# Side-chain changes in a minibinder against ribosomal protein uL24

The surface this binder covers on bacterial large ribosomal subunit protein uL24 is built mostly from strands, with nonpolar side chains lying among lysines and arginines. The binder is a helical design of 91 residues.

Target sequence: MKVKIRKGDRVIVISGKDKGKTGEVIRVIPEKGRVVVHGVNLRIKHQAQTQSRGRTIPAAKVEFEAPIHISNVMLVDPKDGKGTRVRIQRKDGKVIRISARTGTPIDK

Starting binder: MEKAMEESRRYFKEAFYGGSVEALRKLAELVEKVADEAEEYEFEDYEEFLDLATLYVEIIEEFKDSSPEETAELLELMKEILKRAKEELAQ

Folding the sequences together gives this model.
Amino acid sequence: MKVKIRKGDRVIVISGKDKGKTGEVIRVIPEKGRVVVHGVNLRIKHQAQTQSRGRTIPAAKVEFEAPIHISNVMLVDPKDGKGTRVRIQRKDGKVIRISARTGTPIDK
Amino acid sequence: MEKAMEESRRYFKEAFYGGSVEALRKLAELVEKVADEAEEYEFEDYEEFLDLATLYVEIIEEFKDSSPEETAELLELMKEILKRAKEELAQ
């Protein structure tokens, strides 16, 4: 059973230009299999400074985290801070996620 | 105008990162209000606001997922307001 990543989870990037970075998941986009992670895949959109009516129009820019595919991240084990796969454990009728490496619960 | 820029950034973050349609509606209301009050702002501040709001709309539209019909309507409304305001400013 594949364990879903949730908003608020701590993840580590395992591939690409941001490999090794960790961050908190701030949004999950389940239909596209993507997540937004704080500090990861930073993008800038901007408008260059222009001239209008003989005036200089100031440049404007917005920095934001763009979504990344969930295959590029792993959940972080809260005990040792390293990426881990997770297992589902059923306890008292509840489903919890635990680290496959340490047995530590992931859920907050 | 400083307040309006701070509010627009907050609404953008709530809409984009949180997926909040309510925040998007508030952003659209703010854009409309600022455009209606254009004469009350210094030219450079007003133009900066219009440019920032345009970027917010572009980012939200580019990365929107399956979204409520209201989201599409709000984005189109803001695009029309911003386009008209920028055209008037360029004259």
């Amino acid at each position: 059973m594949k364990v879903k990543i949730r908003k608020g989870d701590r993840v580590i990037v395992i591939s690409g230009k941001d490999k090794g970075k960790t961050g908190e998941v701030i949004r999950v986009i389940p239909e596209k299999g993507r997540v937004v992670v704080h500090g990861v895949n930073l993008r800038i959109k901007h408008q260059a400074q222009t001239q209008s009516r003989g005036r200089t129009i100031p440049a404007a820019k917005v920095e934001f985290e763009a979504p990344i595919h969930i295959s590029n991240v792993m959940l972080v084990d809260p005990k040792d801070g390293k990426g881990t796969r997770v297992r589902i454990q059923r306890k008292d009728g509840k489903v919890i996620r635990i680290s496959a490496r340490t047995g530590t619960p992931i859920d907050k | 105008m400083e307040k309006a820029m701070e509010e627009s950034r907050r609404y953008f973050k709530e809409a984009f990162y949180g997926g909040s349609v309510e925040a998007l509606r508030k952003l659209a209301e703010l854009v409309e209000k600022v455009a209606d009050e254009a004469e009350e702002y210094e030219f450079e501040d007003y133009e900066e606001f219009l440019d920032l709001a345009t970027l917010y709309v572009e980012i939200i539209e580019e990365f929107k997922d399956s979204s409520p019909e209201e989201t599409a309507e709000l984005l189109e409304l803001m695009k029309e307001i911003l386009k008209r305001a920028k055209e008037e400013l360029a004259q």

All structures and effects described here come from computation, with no experimental measurement behind them. Each step makes one change to the incumbent, meaning the best design so far, and is judged against it.

## Step 1: L52F

L52F is predicted to be severely damaging. In the starting design, L52 on binder helix 3 rests against target A60, while the phenylalanine variant cannot be placed reliably on the target. The larger ring may be hard to accommodate in this particular sequence, but there are no trustworthy contacts to confirm that. The starting design remains the incumbent.

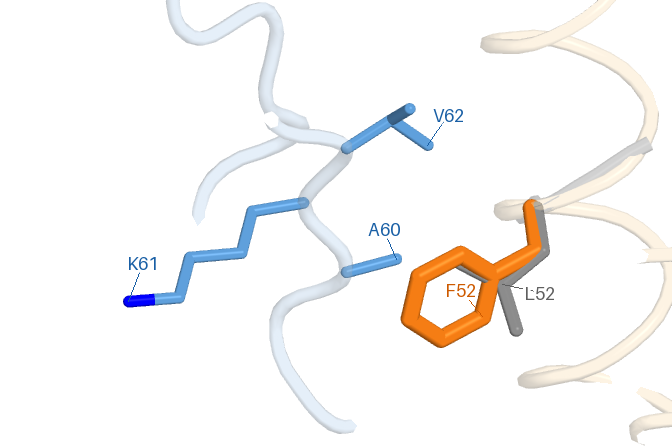
L52F laid onto the earlier design's pose, with the old side chain in gray, the new one in orange, and target A60, K61 and V62 in blue. Only one of the repeated predictions is pictured each time, with dashes for its possible hydrogen bonds; some don't hold up in repeat predictions, and the text doesn't count them.

## Step 2: F16Y

F16Y outperforms the starting design in silico. On binder helix 1, F16 lies against target F64 and makes a backbone hydrogen bond to target R27. Tyrosine keeps both interactions and adds a hydrogen bond to the backbone of target E65, although binder Y17 loses its contact with target F64. The likely benefit is that the hydroxyl anchors a ring already suited to this spot. F16Y is carried forward.

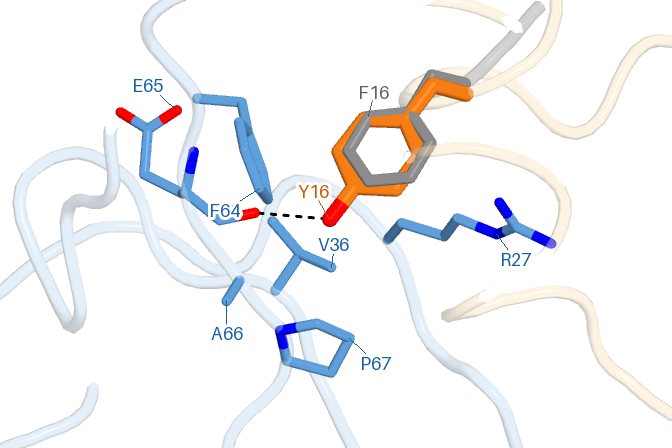
F16Y beside target R27, F64, E65 and nearby residues.

## Step 3: L55D

With L55D, computed binding goes down sharply. L55 on binder helix 3 spreads across target K45, H46, Q47, A60, K61 and V62. Aspartate hydrogen-bonds to target Q47 but no longer reaches H46, A60 or K61. The salt bridge to target K45 also passes from binder E62 to E58, and binder K64 loses its backbone hydrogen bond to target K32. A short, charged group is probably costly to bury where leucine fits, so L55 stays.

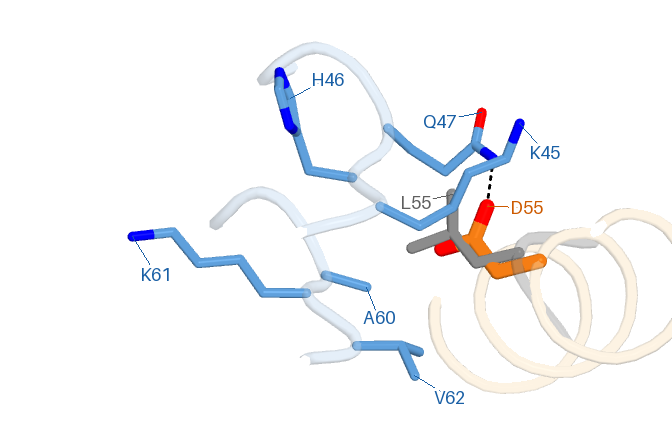
L55D among target K45, H46, Q47, A60, K61 and V62.

## Step 4: Y16I

Y16I underperforms the incumbent in silico. The backbone hydrogen bond to target R27 survives, but the packing against target F64 and the hydrogen bond to target E65 both disappear. Hydrophobicity alone seems insufficient here, since isoleucine lacks both the ring's reach and the hydroxyl. Tyrosine is retained.

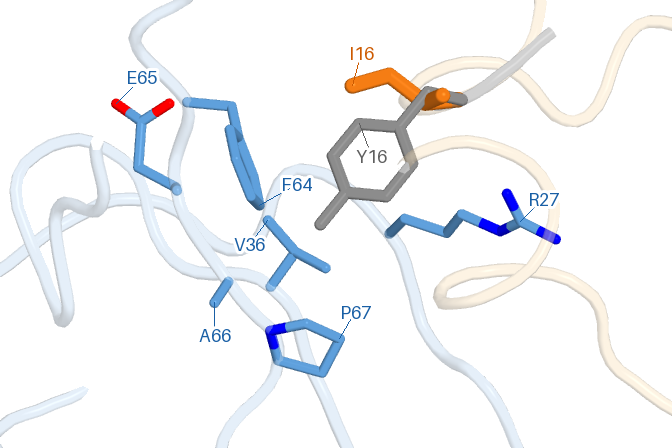
Y16I shown with target residues including R27, F64 and E65.

## Step 5: Y16E

The Y16E variant is predicted to bind far worse and is dropped. No dependable bound arrangement emerges, so its contacts are unknown. Presumably glutamate cannot replace the aromatic face against target F64, and its carboxylate cannot donate a hydrogen bond to the target backbone as tyrosine can.

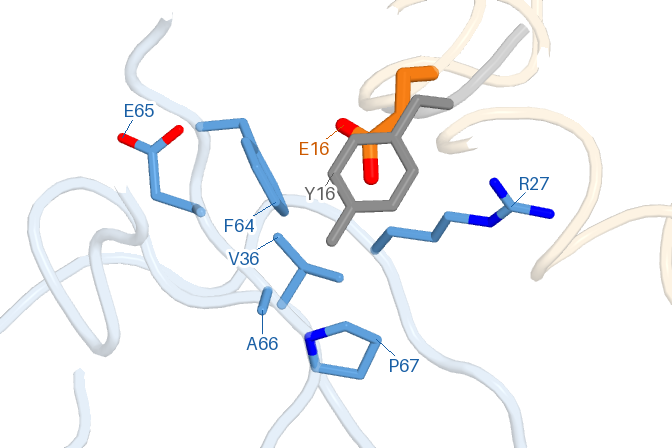
Y16E near target R27, V36 and F64 through P67.

## Step 6: F43Q

F43Q is predicted to be tolerated, with no clear gain. F43 on binder helix 3 lies against target S52, R53, R55 and I57. Glutamine instead hydrogen-bonds to target R53 and R55, while binder E44 loses its salt bridge to that R55. The exchange may be even, or the position may simply contribute little. The incumbent keeps F43.

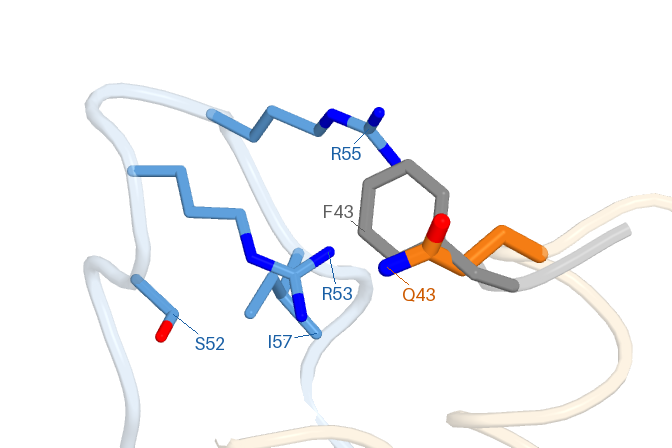
F43Q with target S52, R53, R55 and I57.

## Step 7: F43S

F43S leaves computed binding about level. Serine gives up the ring's packing and makes no persistent target contact. Elsewhere, binder Y17 regains target F64 and binder K64 loses its bond to target K32. This suggests that F43 is dispensable despite looking well engaged, though serine offers no reason to replace it.

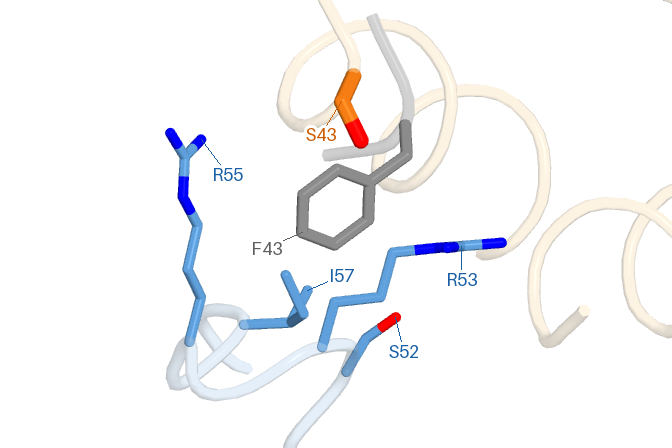
F43S alongside target S52, R53, R55 and I57.

## Step 8: L52I

L52I performs on a par with the incumbent in silico. Isoleucine keeps the contact with target A60 and also reaches target V62, while the salt bridge from binder E44 to target R55 is lost. This nonpolar patch appears to accept either aliphatic shape. The change is not kept.

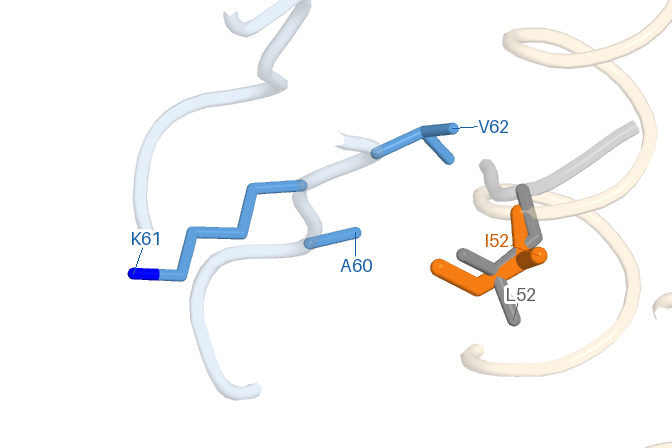
L52I next to target A60, K61 and V62.

## Step 9: A15Q

Computed binding falls steeply with A15Q. A15 on binder helix 1 only grazes target R27, and the variant has no reliable docked structure, so the contacts do not explain the loss. One possibility is that a longer side chain disturbs how the helix presents neighbouring Y16 and Y17. Alanine stays.

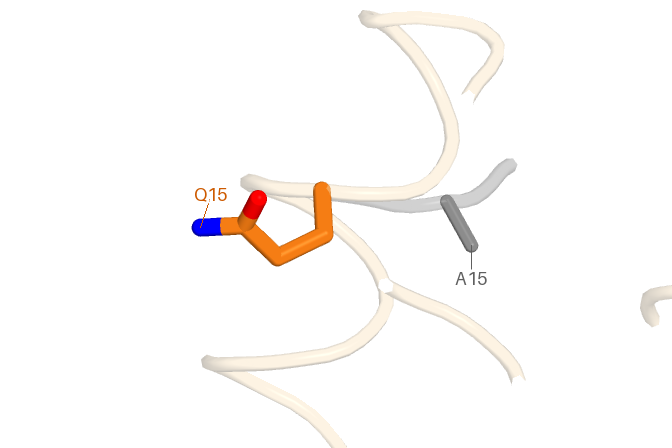
A15Q laid onto the earlier design's pose, with no target residue near enough to draw.

## Step 10: L55P

L55P underperforms by a wide margin in silico and is discarded. The leucine that spans the target's K45–Q47 and A60–V62 stretches is gone, and no convincing complex is obtained. Proline lacks the backbone NH that a helix relies on, so it probably distorts binder helix 3 as well as removing that packing.

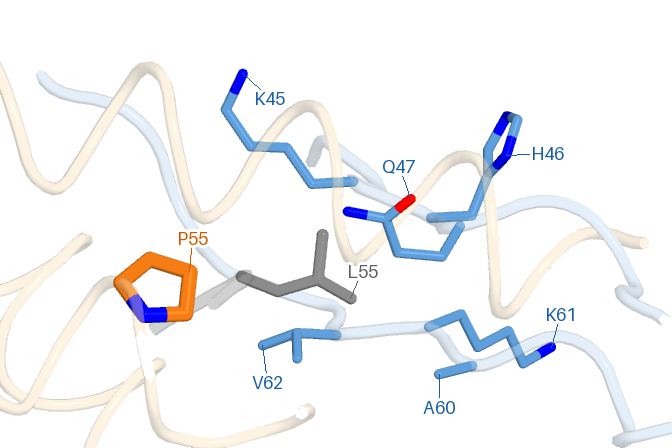
L55P laid onto the earlier design's pose, with target K45 through Q47 and A60 through V62.

## Step 11: F43E

F43E is predicted to make little difference. An acid might seem a natural partner for target R53 and R55, which the phenylalanine touches, yet glutamate forms no lasting target contact. Opposite charges nearby do not guarantee a salt bridge, perhaps because water competes for them. The incumbent is unchanged.

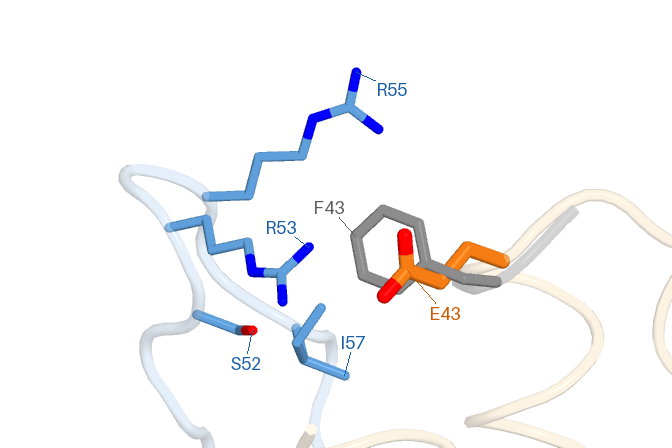
F43E in the vicinity of target S52, R53, R55 and I57.

## Step 12: K64L

Computed binding holds steady with K64L. This binder loop residue trades a backbone hydrogen bond to target K32 for packing against target R27, and binder A15 gains a backbone hydrogen bond to that same arginine. The loop seems to have alternative contacts of similar value. Lysine is retained.

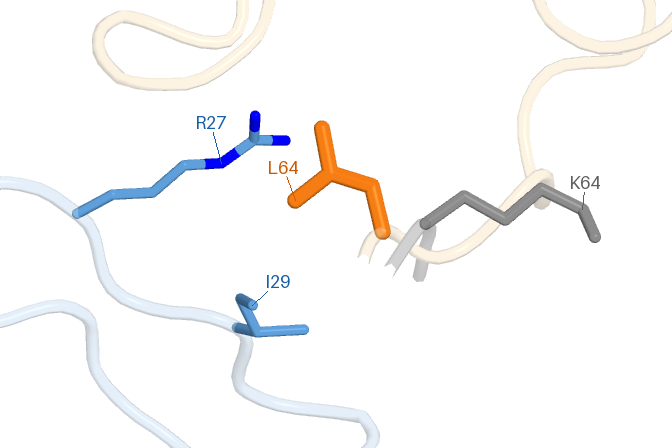
K64L with target R27 and I29.

## Step 13: E44S

E44S roughly matches the incumbent in silico. E44 on binder helix 3 forms a salt bridge with target R55, whereas serine merely brushes target I57 and P58. The ion pair is apparently worth little, consistent with its harmless loss in steps 6 and 8. E44S is not carried forward.

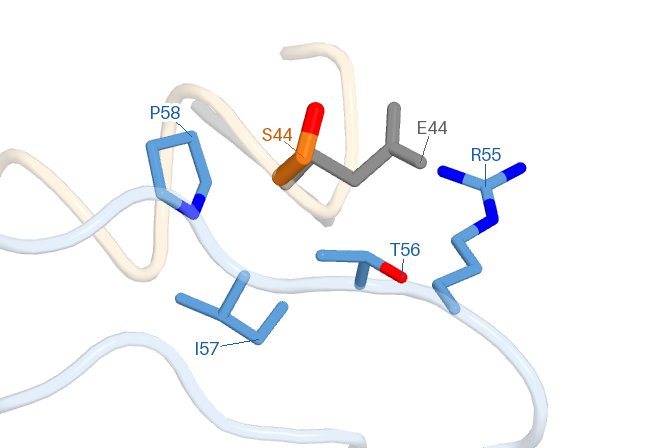
E44S beside target R55, T56, I57 and P58.

## Step 14: I59F

I59F is predicted to be highly damaging. I59 on binder helix 3 nestles among target K45, V62 and F64, and with phenylalanine no credible binding mode is found. A rigid, larger ring plausibly overfills this space and keeps the helix from seating. Isoleucine stays.

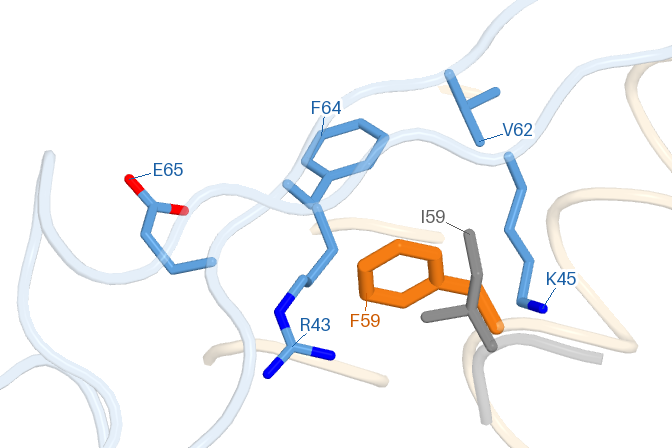
I59F with target R43, K45, V62, F64 and E65.

## Step 15: L52F

L52F, now made in the design carrying F16Y, is predicted to be advantageous. Where leucine touches target A60, the ring covers both A60 and V62, which probably buries more of this nonpolar patch. Isoleucine also reaches target V62 without a gain, so the ring's breadth may matter.

The same change is severely damaging in the step 1 prediction, and the two variants differ only at binder position 16. Perhaps the tyrosine's extra hydrogen bond steadies an arrangement in which F52 fits, although the contacts do not establish this. F16Y/L52F becomes the incumbent.

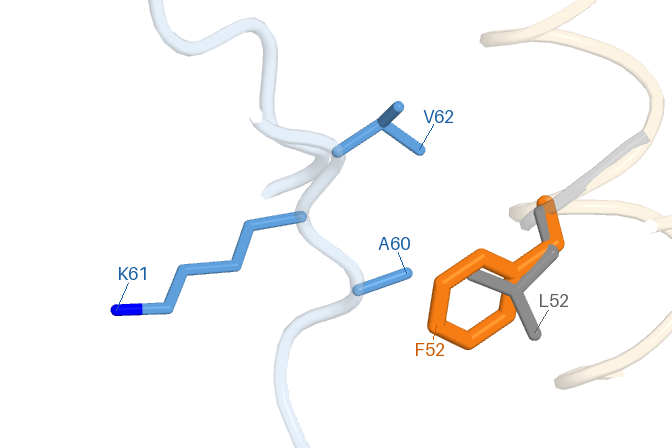
L52F against target A60, K61 and V62.

## Step 16: E47G

Computed binding goes up with E47G. E47 on binder helix 3 leans on target I57, which glycine hardly reaches, and binder E44 also loses contact with that isoleucine. In return, binder E48 meets target P58, and E88 on binder helix 4 gains a backbone hydrogen bond to target R53. Glycine usually costs helix stability, but removing a charged side chain beside a nonpolar one may let the surrounding residues settle better. E47G joins the incumbent.

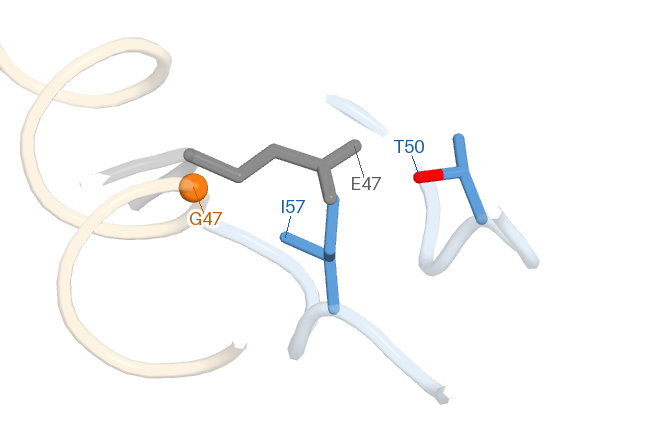
E47G near target T50 and I57.

## Step 17: K86I

K86I is predicted to be tolerated without benefit. K86 on binder helix 4 makes only glancing contact with target Q47, and isoleucine finds no stable partner on the target. Binder S66 also loses its contact with target E31. Both contacts appear peripheral, and the change is not kept.

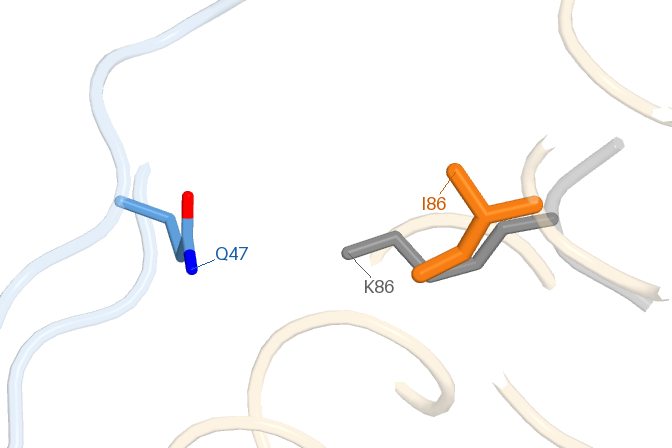
K86I with target Q47.

## The final design: F16Y/E47G/L52F

The best design overall carries F16Y/E47G/L52F. It is predicted to bind far better than the start, with a confidently modelled interface.

Final binder: MEKAMEESRRYFKEAYYGGSVEALRKLAELVEKVADEAEEYEFEDYGEFLDFATLYVEIIEEFKDSSPEETAELLELMKEILKRAKEELAQ

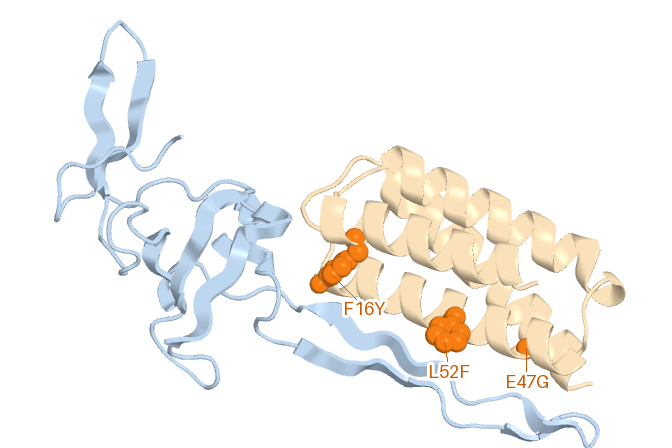
The whole final complex, with the target in pale blue, the binder in pale orange, and side chains that differ from the start as orange spheres.

## What this target wants from a binder

The predictions favor nonpolar coverage of target A60, V62 and F64. Binder helix 3 supplies it through leucine at 55, isoleucine at 59 and phenylalanine at 52, the last helping only with Y16 present. On helix 1, tyrosine at 16 pairs aromatic packing on target F64 with a hydrogen bond to the target E65 backbone. Binder F12, Y17, Y56 and F63 also line this surface, but their importance is untested.

Toward the arginine-rich stretch of the target, the predictions are more permissive. Binder position 43 accepts aromatic, polar or acidic side chains, the salt bridge from 44 is optional, and glycine is favored over glutamate at 47. Elsewhere, the hydrophobic replacements at binder 64 and 86 bring no computed gain.

The binder changes the predictions warn against are aspartate or proline at 55, phenylalanine at 59, glutamine in place of the small A15, and isoleucine or glutamate in place of the ring at 16.